# Side-chain swaps in a nanobody against Meiotically up-regulated protein 113

The target is Meiotically up-regulated protein 113 from unclassified Caudoviricetes, possibly a single domain of it.

Target sequence: MNEQRLYLMENSAQLRKIGVAKNPLTRKRQLELASGQRIKILKCWETVGVKALEVERSLHVQYARRRLQGEWFAYIGIPEIEMLSGYDLIECNHDGSIRRRT

Starting nanobody, numbered sequentially along the chain: DVQLVESGGGLVQPGGSLRLSCAYSGSTYNIVYIDWYRQAPGKERELVAGINLRSKNPADSTNYADSVKGRFTISRDSAKNTVYLQMNSLKPEDTAVYYCNAERVDGTSEDDYWGQGTQVTVSS

This is the structural model for those sequences.
Amino acid sequence: MNEQRLYLMENSAQLRKIGVAKNPLTRKRQLELASGQRIKILKCWETVGVKALEVERSLHVQYARRRLQGEWFAYIGIPEIEMLSGYDLIECNHDGSIRRRT
Amino acid sequence: DVQLVESGGGLVQPGGSLRLSCAYSGSTYNIVYIDWYRQAPGKERELVAGINLRSKNPADSTNYADSVKGRFTISRDSAKNTVYLQMNSLKPEDTAVYYCNAERVDGTSEDDYWGQGTQVTVSS
Repeated sequence: MNEQRLYLMENSAQLRKIGVAKNPLTRKRQLELASGQRIKILKCWETVGVKALEVERSLHVQYARRRLQGEWFAYIGIPEIEMLSGYDLIECNHDGSIRRRT
Repeated sequence: DVQLVESGGGLVQPGGSLRLSCAYSGSTYNIVYIDWYRQAPGKERELVAGINLRSKNPADSTNYADSVKGRFTISRDSAKNTVYLQMNSLKPEDTAVYYCNAERVDGTSEDDYWGQGTQVTVSS
């Protein structure tokens, strides 16, 4: 089955969510329907050598002081996520499919 | 770019019906969703209904806000590049400017486009 991907999303209040999903587009849609708010995917990654859920948990601990409401955080930048030590992140398409050609 | 033109708004009595149209044109190949949002005075813009243009199963392609389920129906005519919102059993709380939105996704590129809106007024 499809592997989970790590994602960063932003809602209309400019709060950001770090999460995991097999298809981030589908997850975004679920969040939009639940909130009635427009949500944008900022970036999605495959996680190399580690489960996406483990990376998510680590990032949630790392940015705990920026949590504002539920799983929504104040500004967290793409470079901050990509610079996380010990994890190899490769950008994937917003539907969770792999970008690389082999 | 994508262009969106809404039409079909107007004044109607409670219990009445209206059909909104959203004609989309331009670079349309990668549009994933066409959505209707609405915004009443003093309120935030909210999602009303949406249709997934990439879904191969029509029964799984549409979504509705709880407040409009059973009263509103979204549909598409792909030959005309048009999405419709049939609004039945209209209530005063449905009064708002209705906006069409197209979300285009191409790999890691995501853009959204908005029409200028069409006013719907439900008043006795």

All structures and outcomes here are computed predictions, and none has been confirmed by experiment.

## CDR1 and CDR2

Step 1 is Y33F. Per the model, binding moves sharply downward relative to the reference, the best design so far, which here is the starting nanobody. The binder's Y33 in CDR1 rests against target R29. Phenylalanine keeps the ring and loses only the hydroxyl, yet the variant cannot be placed reliably on the target. The contacts do not explain so large an effect.

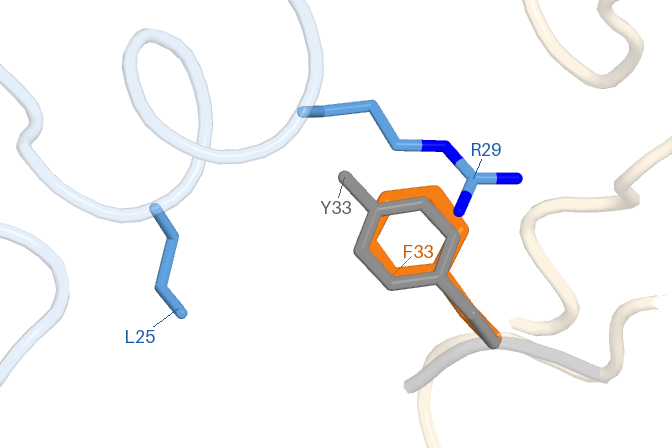
Y33F is overlaid on the reference pose near target L25 and R29, with the old side chain gray, the new one orange and target residues blue. Throughout, dashed lines are the polar contacts of just the one model drawn; the text follows the consensus of the predictions, so the two can differ.

Step 2, G50P, brings a large decline in predicted affinity. The binder's G50 in CDR2 only grazes target R29, and with proline there no dependable complex emerges. Proline adds bulk and restricts the backbone, either of which may be unwelcome at this position.

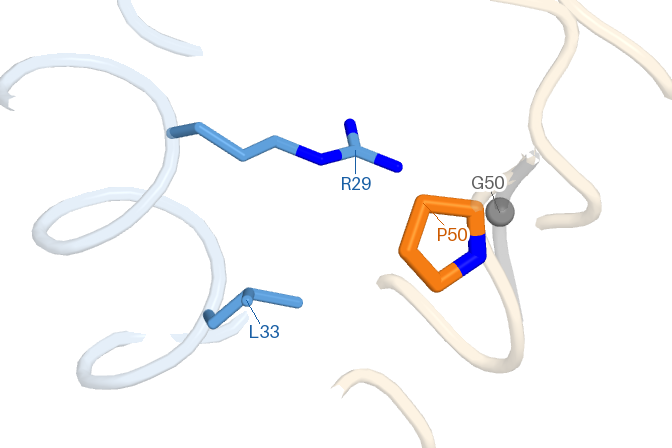
G50P is superimposed on the reference pose beside target R29 and L33.

With N52D in step 3, the predicted association with the target improves. Neither asparagine nor aspartate at this CDR2 position touches the target consistently, so direct contacts offer no explanation. The added negative charge may suit a target surface bearing K28, R29 and R38. N52D is carried forward in the new reference.

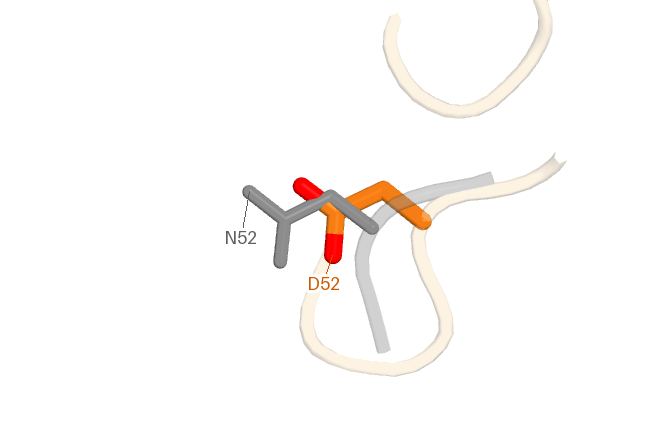
N52D is shown with no target residue near enough to draw.

## CDR3 and the loops beside it

Step 4 combines Y33M+T108V+D112A, and modelled binding falls below the reference. The binder's M33 still meets target R29, while V108 keeps threonine's contacts with target E91 and R99 and the backbone hydrogen bond to H94. Alanine at binder position 112, however, gives up a salt bridge and only brushes target R38. That loss is a plausible cause, although the swaps are not separated.

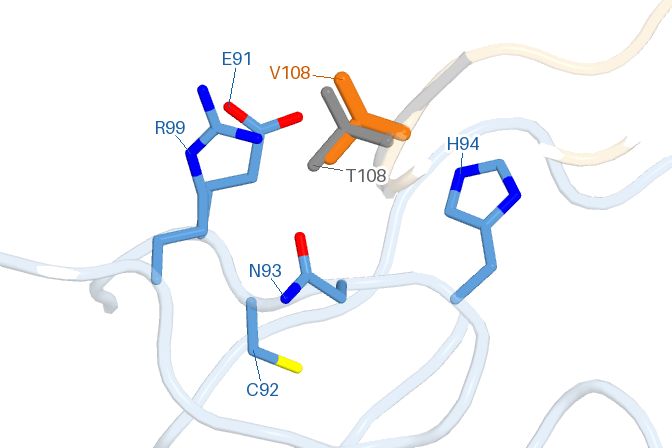
T108V is shown with target E91, H94 and R99 among its neighbours.

Step 5, D35S, lowers the predicted affinity. The binder's D35 in CDR1 forms a salt bridge with target R29, whereas the neutral serine makes no lasting contact. Binder E103 picks up a bridge to R29, but this apparently does not replace the one from position 35.

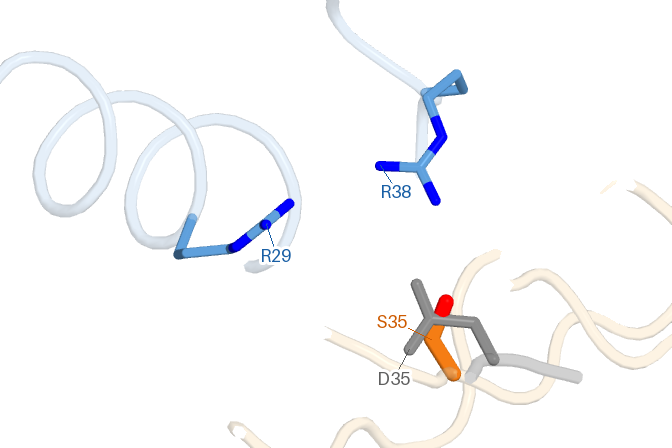
D35S appears alongside target R29 and R38.

With V105F in step 6, the computed association deteriorates. Both valine and phenylalanine at this CDR3 position lie against target L25, so the larger side chain finds no new partner. Meanwhile, binder E110 gains contact with target I41 and loses its salt bridge to K28. The ring may be nudging the loop into a less favorable arrangement.

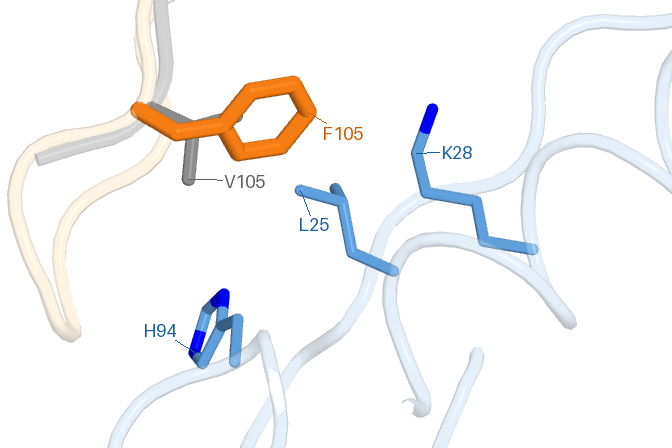
V105F is drawn with target L25, K28 and H94.

Step 7 is S109T, and per the model, binding moves neither up nor down. Neither residue at this CDR3 position engages the target steadily, which may explain why the extra methyl group is tolerated. Neighbouring binder E110 loses its packing against target H94 at no evident cost. The reference stays as it is.

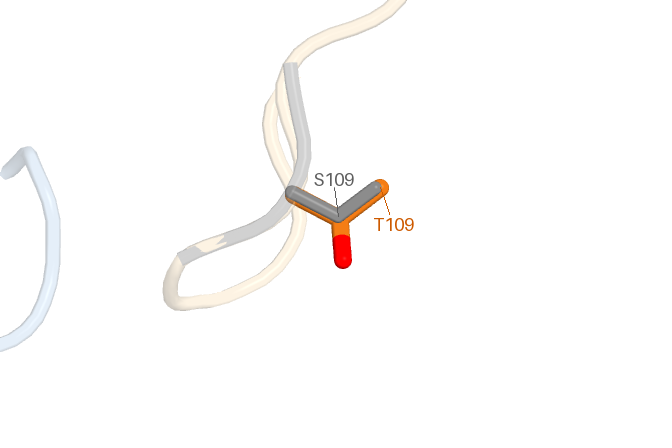
S109T is shown without target residues, as none lies close enough.

Step 8, S55I, gives no real departure from the reference in predicted affinity. This CDR2 position has no persistent target contact as either serine or isoleucine, so the new hydrophobic surface seems to go unused. The swap is not kept.

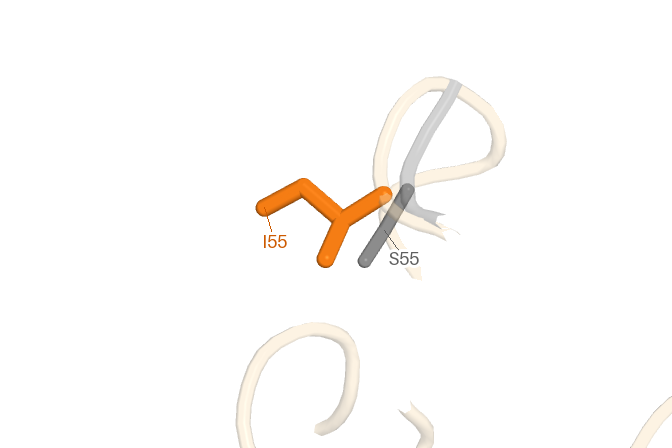
S55I is pictured with no target residue in drawing range.

With G107N in step 9, the modelled association holds. The main-chain hydrogen bond between binder position 107 and target H94 survives, and the asparagine adds contact with target N93. Elsewhere in CDR3, E110 reaches target L25 but loses its bridge to K28, and T108 parts from target E91. Gains and losses may roughly cancel, and the reference retains glycine.

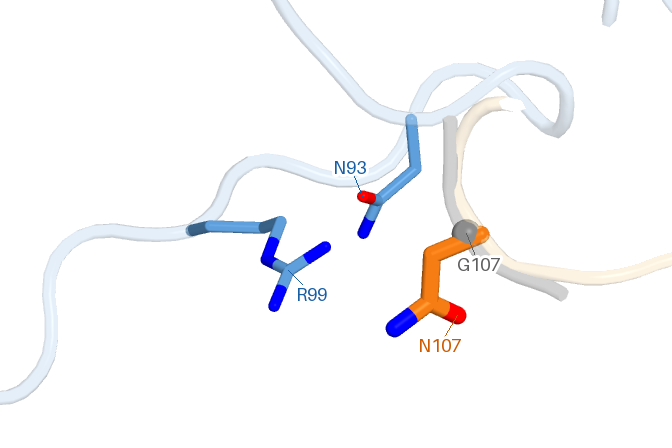
G107N is shown next to target N93 and R99.

## Acidic residues facing target K28, R29 and R38

Step 10 joins D35E+I51L+E103S. Per the model, binding drops far below the reference, and no trustworthy pose remains. In the reference, binder D35 pairs with target R29, I51 skims the same arginine, and E103 bridges to target K28 and R38 despite lying near the like-charged E32. Lengthening one acid and removing the other probably disrupts this charge network, but no single swap can be blamed.

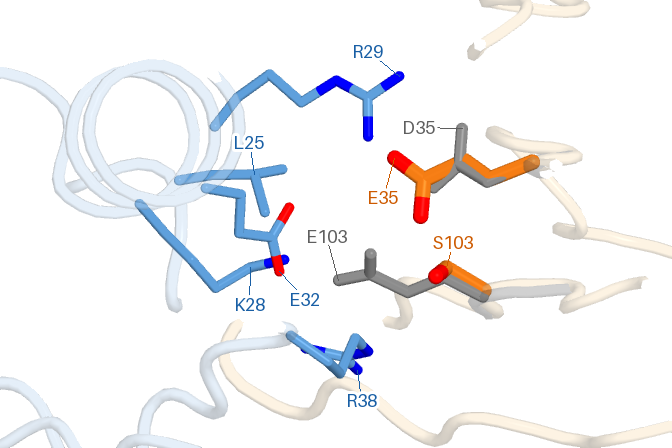
D35E and E103S are overlaid on the reference pose among target K28, R29, E32 and R38.

Step 11, D112K, produces a steep decline in predicted affinity. The binder's aspartate pairs with target R38, while the lysine pairs with target E32 instead. Binder E103 also loses its bridge to R38, and T108 loses its backbone hydrogen bond to target H94, though it gains packing there. A positive charge near R38 seems to cost much more than the new salt bridge returns.

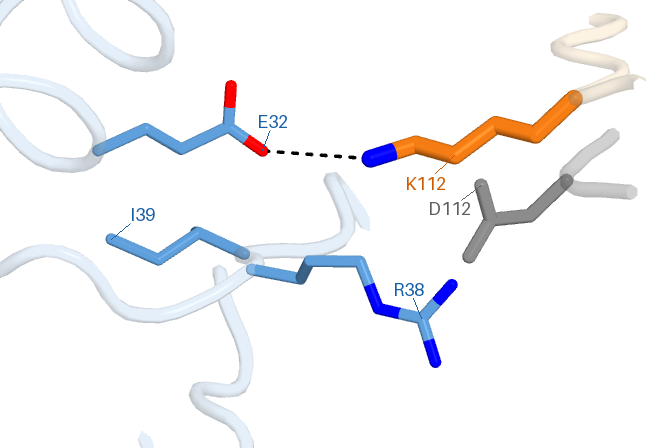
D112K is drawn with target E32, R38 and I39.

## The loops along the target helix and near H94

With Y33F+D52N+S55I in step 12, the predicted association deteriorates severely, and the binder has no reliable placement. Of the three binder positions, only 33 has a steady partner in the reference, target R29. Because D52N undoes step 3, this variant is the step 1 design plus S55I, and it fares similarly. The isoleucine offers no rescue.

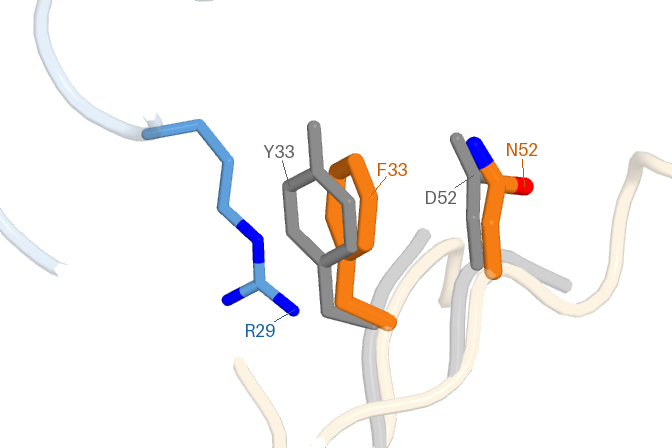
Y33F and D52N are superimposed on the reference pose, with target R29 drawn.

Step 13 is Y33E+T108W+D112E, and modelled binding moves far downward. The swaps remove the binder's ring beside target R29, put a bulky indole where threonine meets target E91, H94 and R99, and lengthen the acid paired with target R38. No credible complex results, so their effects cannot be told apart. Offering acids to both arginines is evidently not enough in this combination.

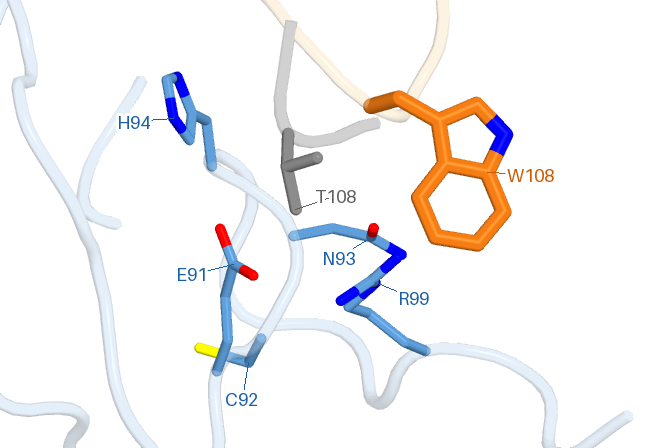
T108W is set on the reference pose near target E91, H94 and R99.

Step 14, G50L, causes a large fall in predicted affinity. Where glycine hardly reaches target R29, leucine presses against both R29 and L33 of the target, and binder T108 gains packing with target H94. More contact therefore does not mean a better design. Together with the proline result, this suggests that the binder needs the space or backbone freedom that glycine provides.

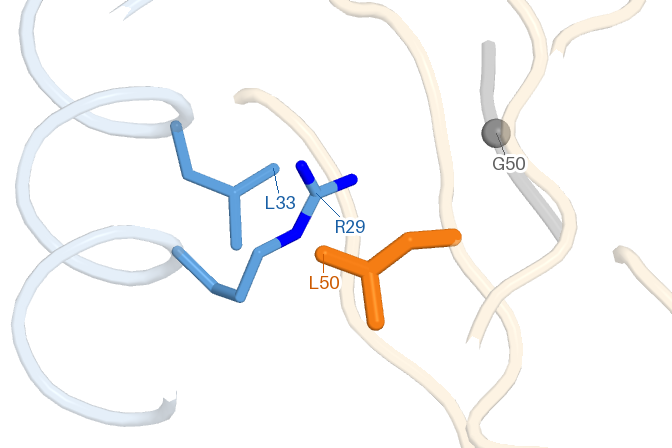
G50L is shown beside target R29 and L33.

With Y33F+N57D+S109T in step 15, the computed association improves, and all three swaps enter the reference. The binder's F33 keeps the contact with target R29 and adds target L25. Binder V32 and R54 also settle against L25, and R54 hydrogen-bonds to target T26, although binder E110 loses its bridge to target K28. Neither position 57 nor 109 of the binder contacts the target steadily, before or after.

Closer hydrophobic packing around target L25 may account for the gain. Y33F fares badly in steps 1 and 12, where the binder has N52 and N57, so its effect appears to depend on context. S109T alone is neutral, and N57D is never tested alone, which leaves the credit with the combination.

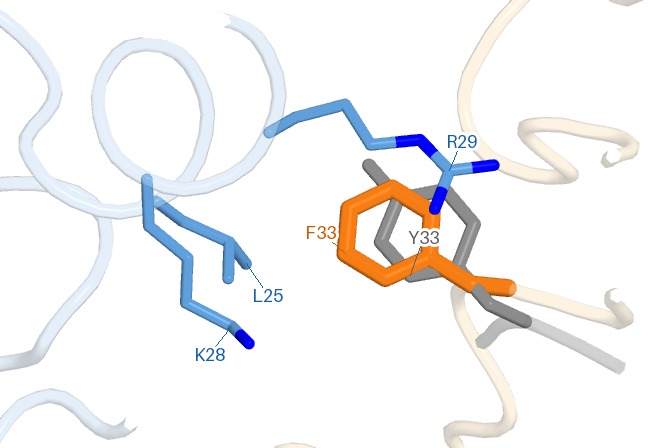
Y33F is drawn with target L25, K28 and R29.

Step 16 applies F33I+R54G+T108S to this new reference. Per the model, binding falls sharply, and the pose becomes uncertain. The binder gives up its ring against target L25 and R29, the arginine that reaches target L25 and T26, and a methyl group beside target E91, H94 and R99. Trimming several contacting side chains at once probably removes too much support, though their shares are unknown.

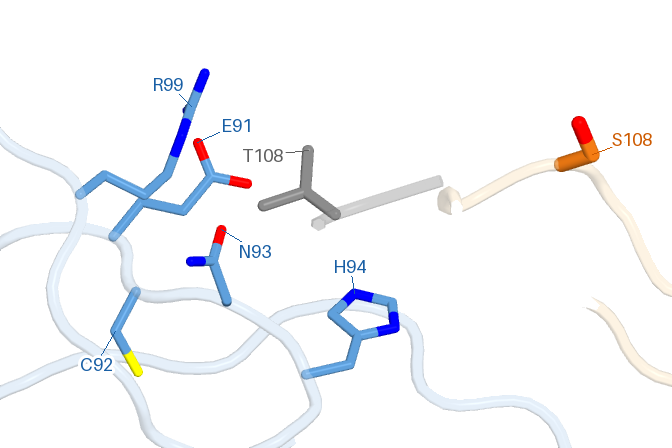
T108S is overlaid on the reference pose with target E91, H94 and R99 nearby.

Step 17, G50F+G107V+T108I, shows a large decline in predicted affinity and yields no convincing pose. Valine and isoleucine add branched bulk where the binder's backbone hydrogen-bonds to target H94, and phenylalanine replaces the glycine near target R29. The single swaps at binder position 50 make G50F a likely contributor, but the CDR3 changes may also matter.

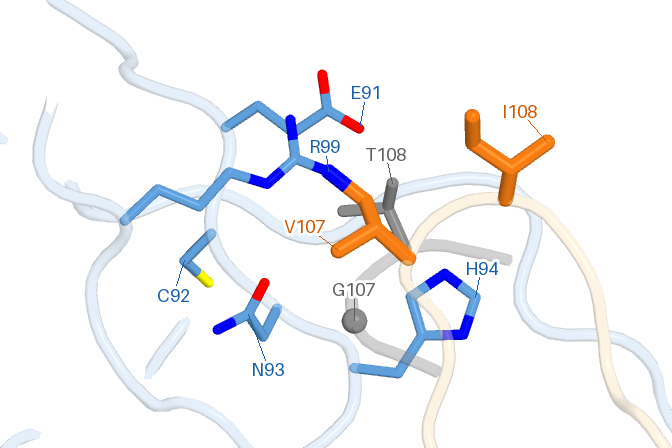
T108I and G107V are shown near target E91, N93, H94 and R99.

With G50W+V105P+D112E in step 18, the modelled association deteriorates greatly, again without a dependable complex. Tryptophan is a far larger replacement for the binder's G50, proline constrains CDR3 where valine meets target L25, and glutamate lengthens the partner of target R38. The result fits a preference for glycine at position 50 without isolating it.

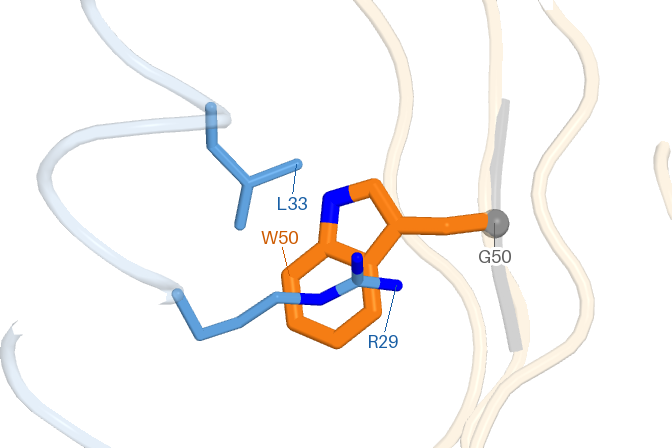
G50W is placed on the reference pose beside target R29 and L33.

## The resulting interface

The best design overall comes from step 15 and differs from the start by Y33F+N52D+N57D+S109T. Its predicted binding is far better than that of the starting nanobody, and its interface is modelled with confidence.

Final sequence: DVQLVESGGGLVQPGGSLRLSCAYSGSTYNIVFIDWYRQAPGKERELVAGIDLRSKDPADSTNYADSVKGRFTISRDSAKNTVYLQMNSLKPEDTAVYYCNAERVDGTTEDDYWGQGTQVTVSS

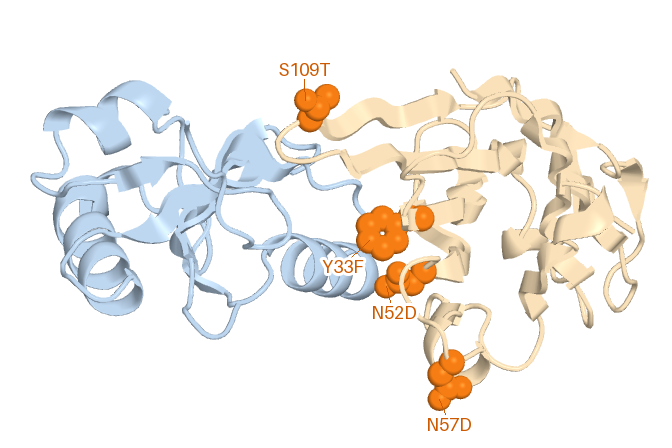
The whole final complex is shown with the target pale blue, the binder pale orange and the side chains that differ from the start as orange spheres.

The predictions favor acidic side chains opposite the target's basic residues. In the final design, binder D35 pairs with target R29 and R38, E103 with K28 and R38, and D112 with R38. Single swaps support the acids at 35 and 112 most directly. Aspartate is also favored at binder position 52, and accompanies the gain at 57, although neither has a steady target partner.

Around target L25, the predictions favor nonpolar packing from binder V32, F33 and V105, with R54 also reaching target T26. The phenylalanine is supported only alongside D52, D57 and T109. At target H94, the favored design uses backbone hydrogen bonds from binder G107 and T108, with further contact from E110. The binder's framework residues Y37, L47 and N63 meet target R38, the E32/L33/G36 patch and L33 respectively, but are never varied.

The predictions argue against replacing the binder's G50, removing the charge at 35, reversing it at 112, or putting an aromatic ring at 105. They favor matched charge and close fit over simply adding contact.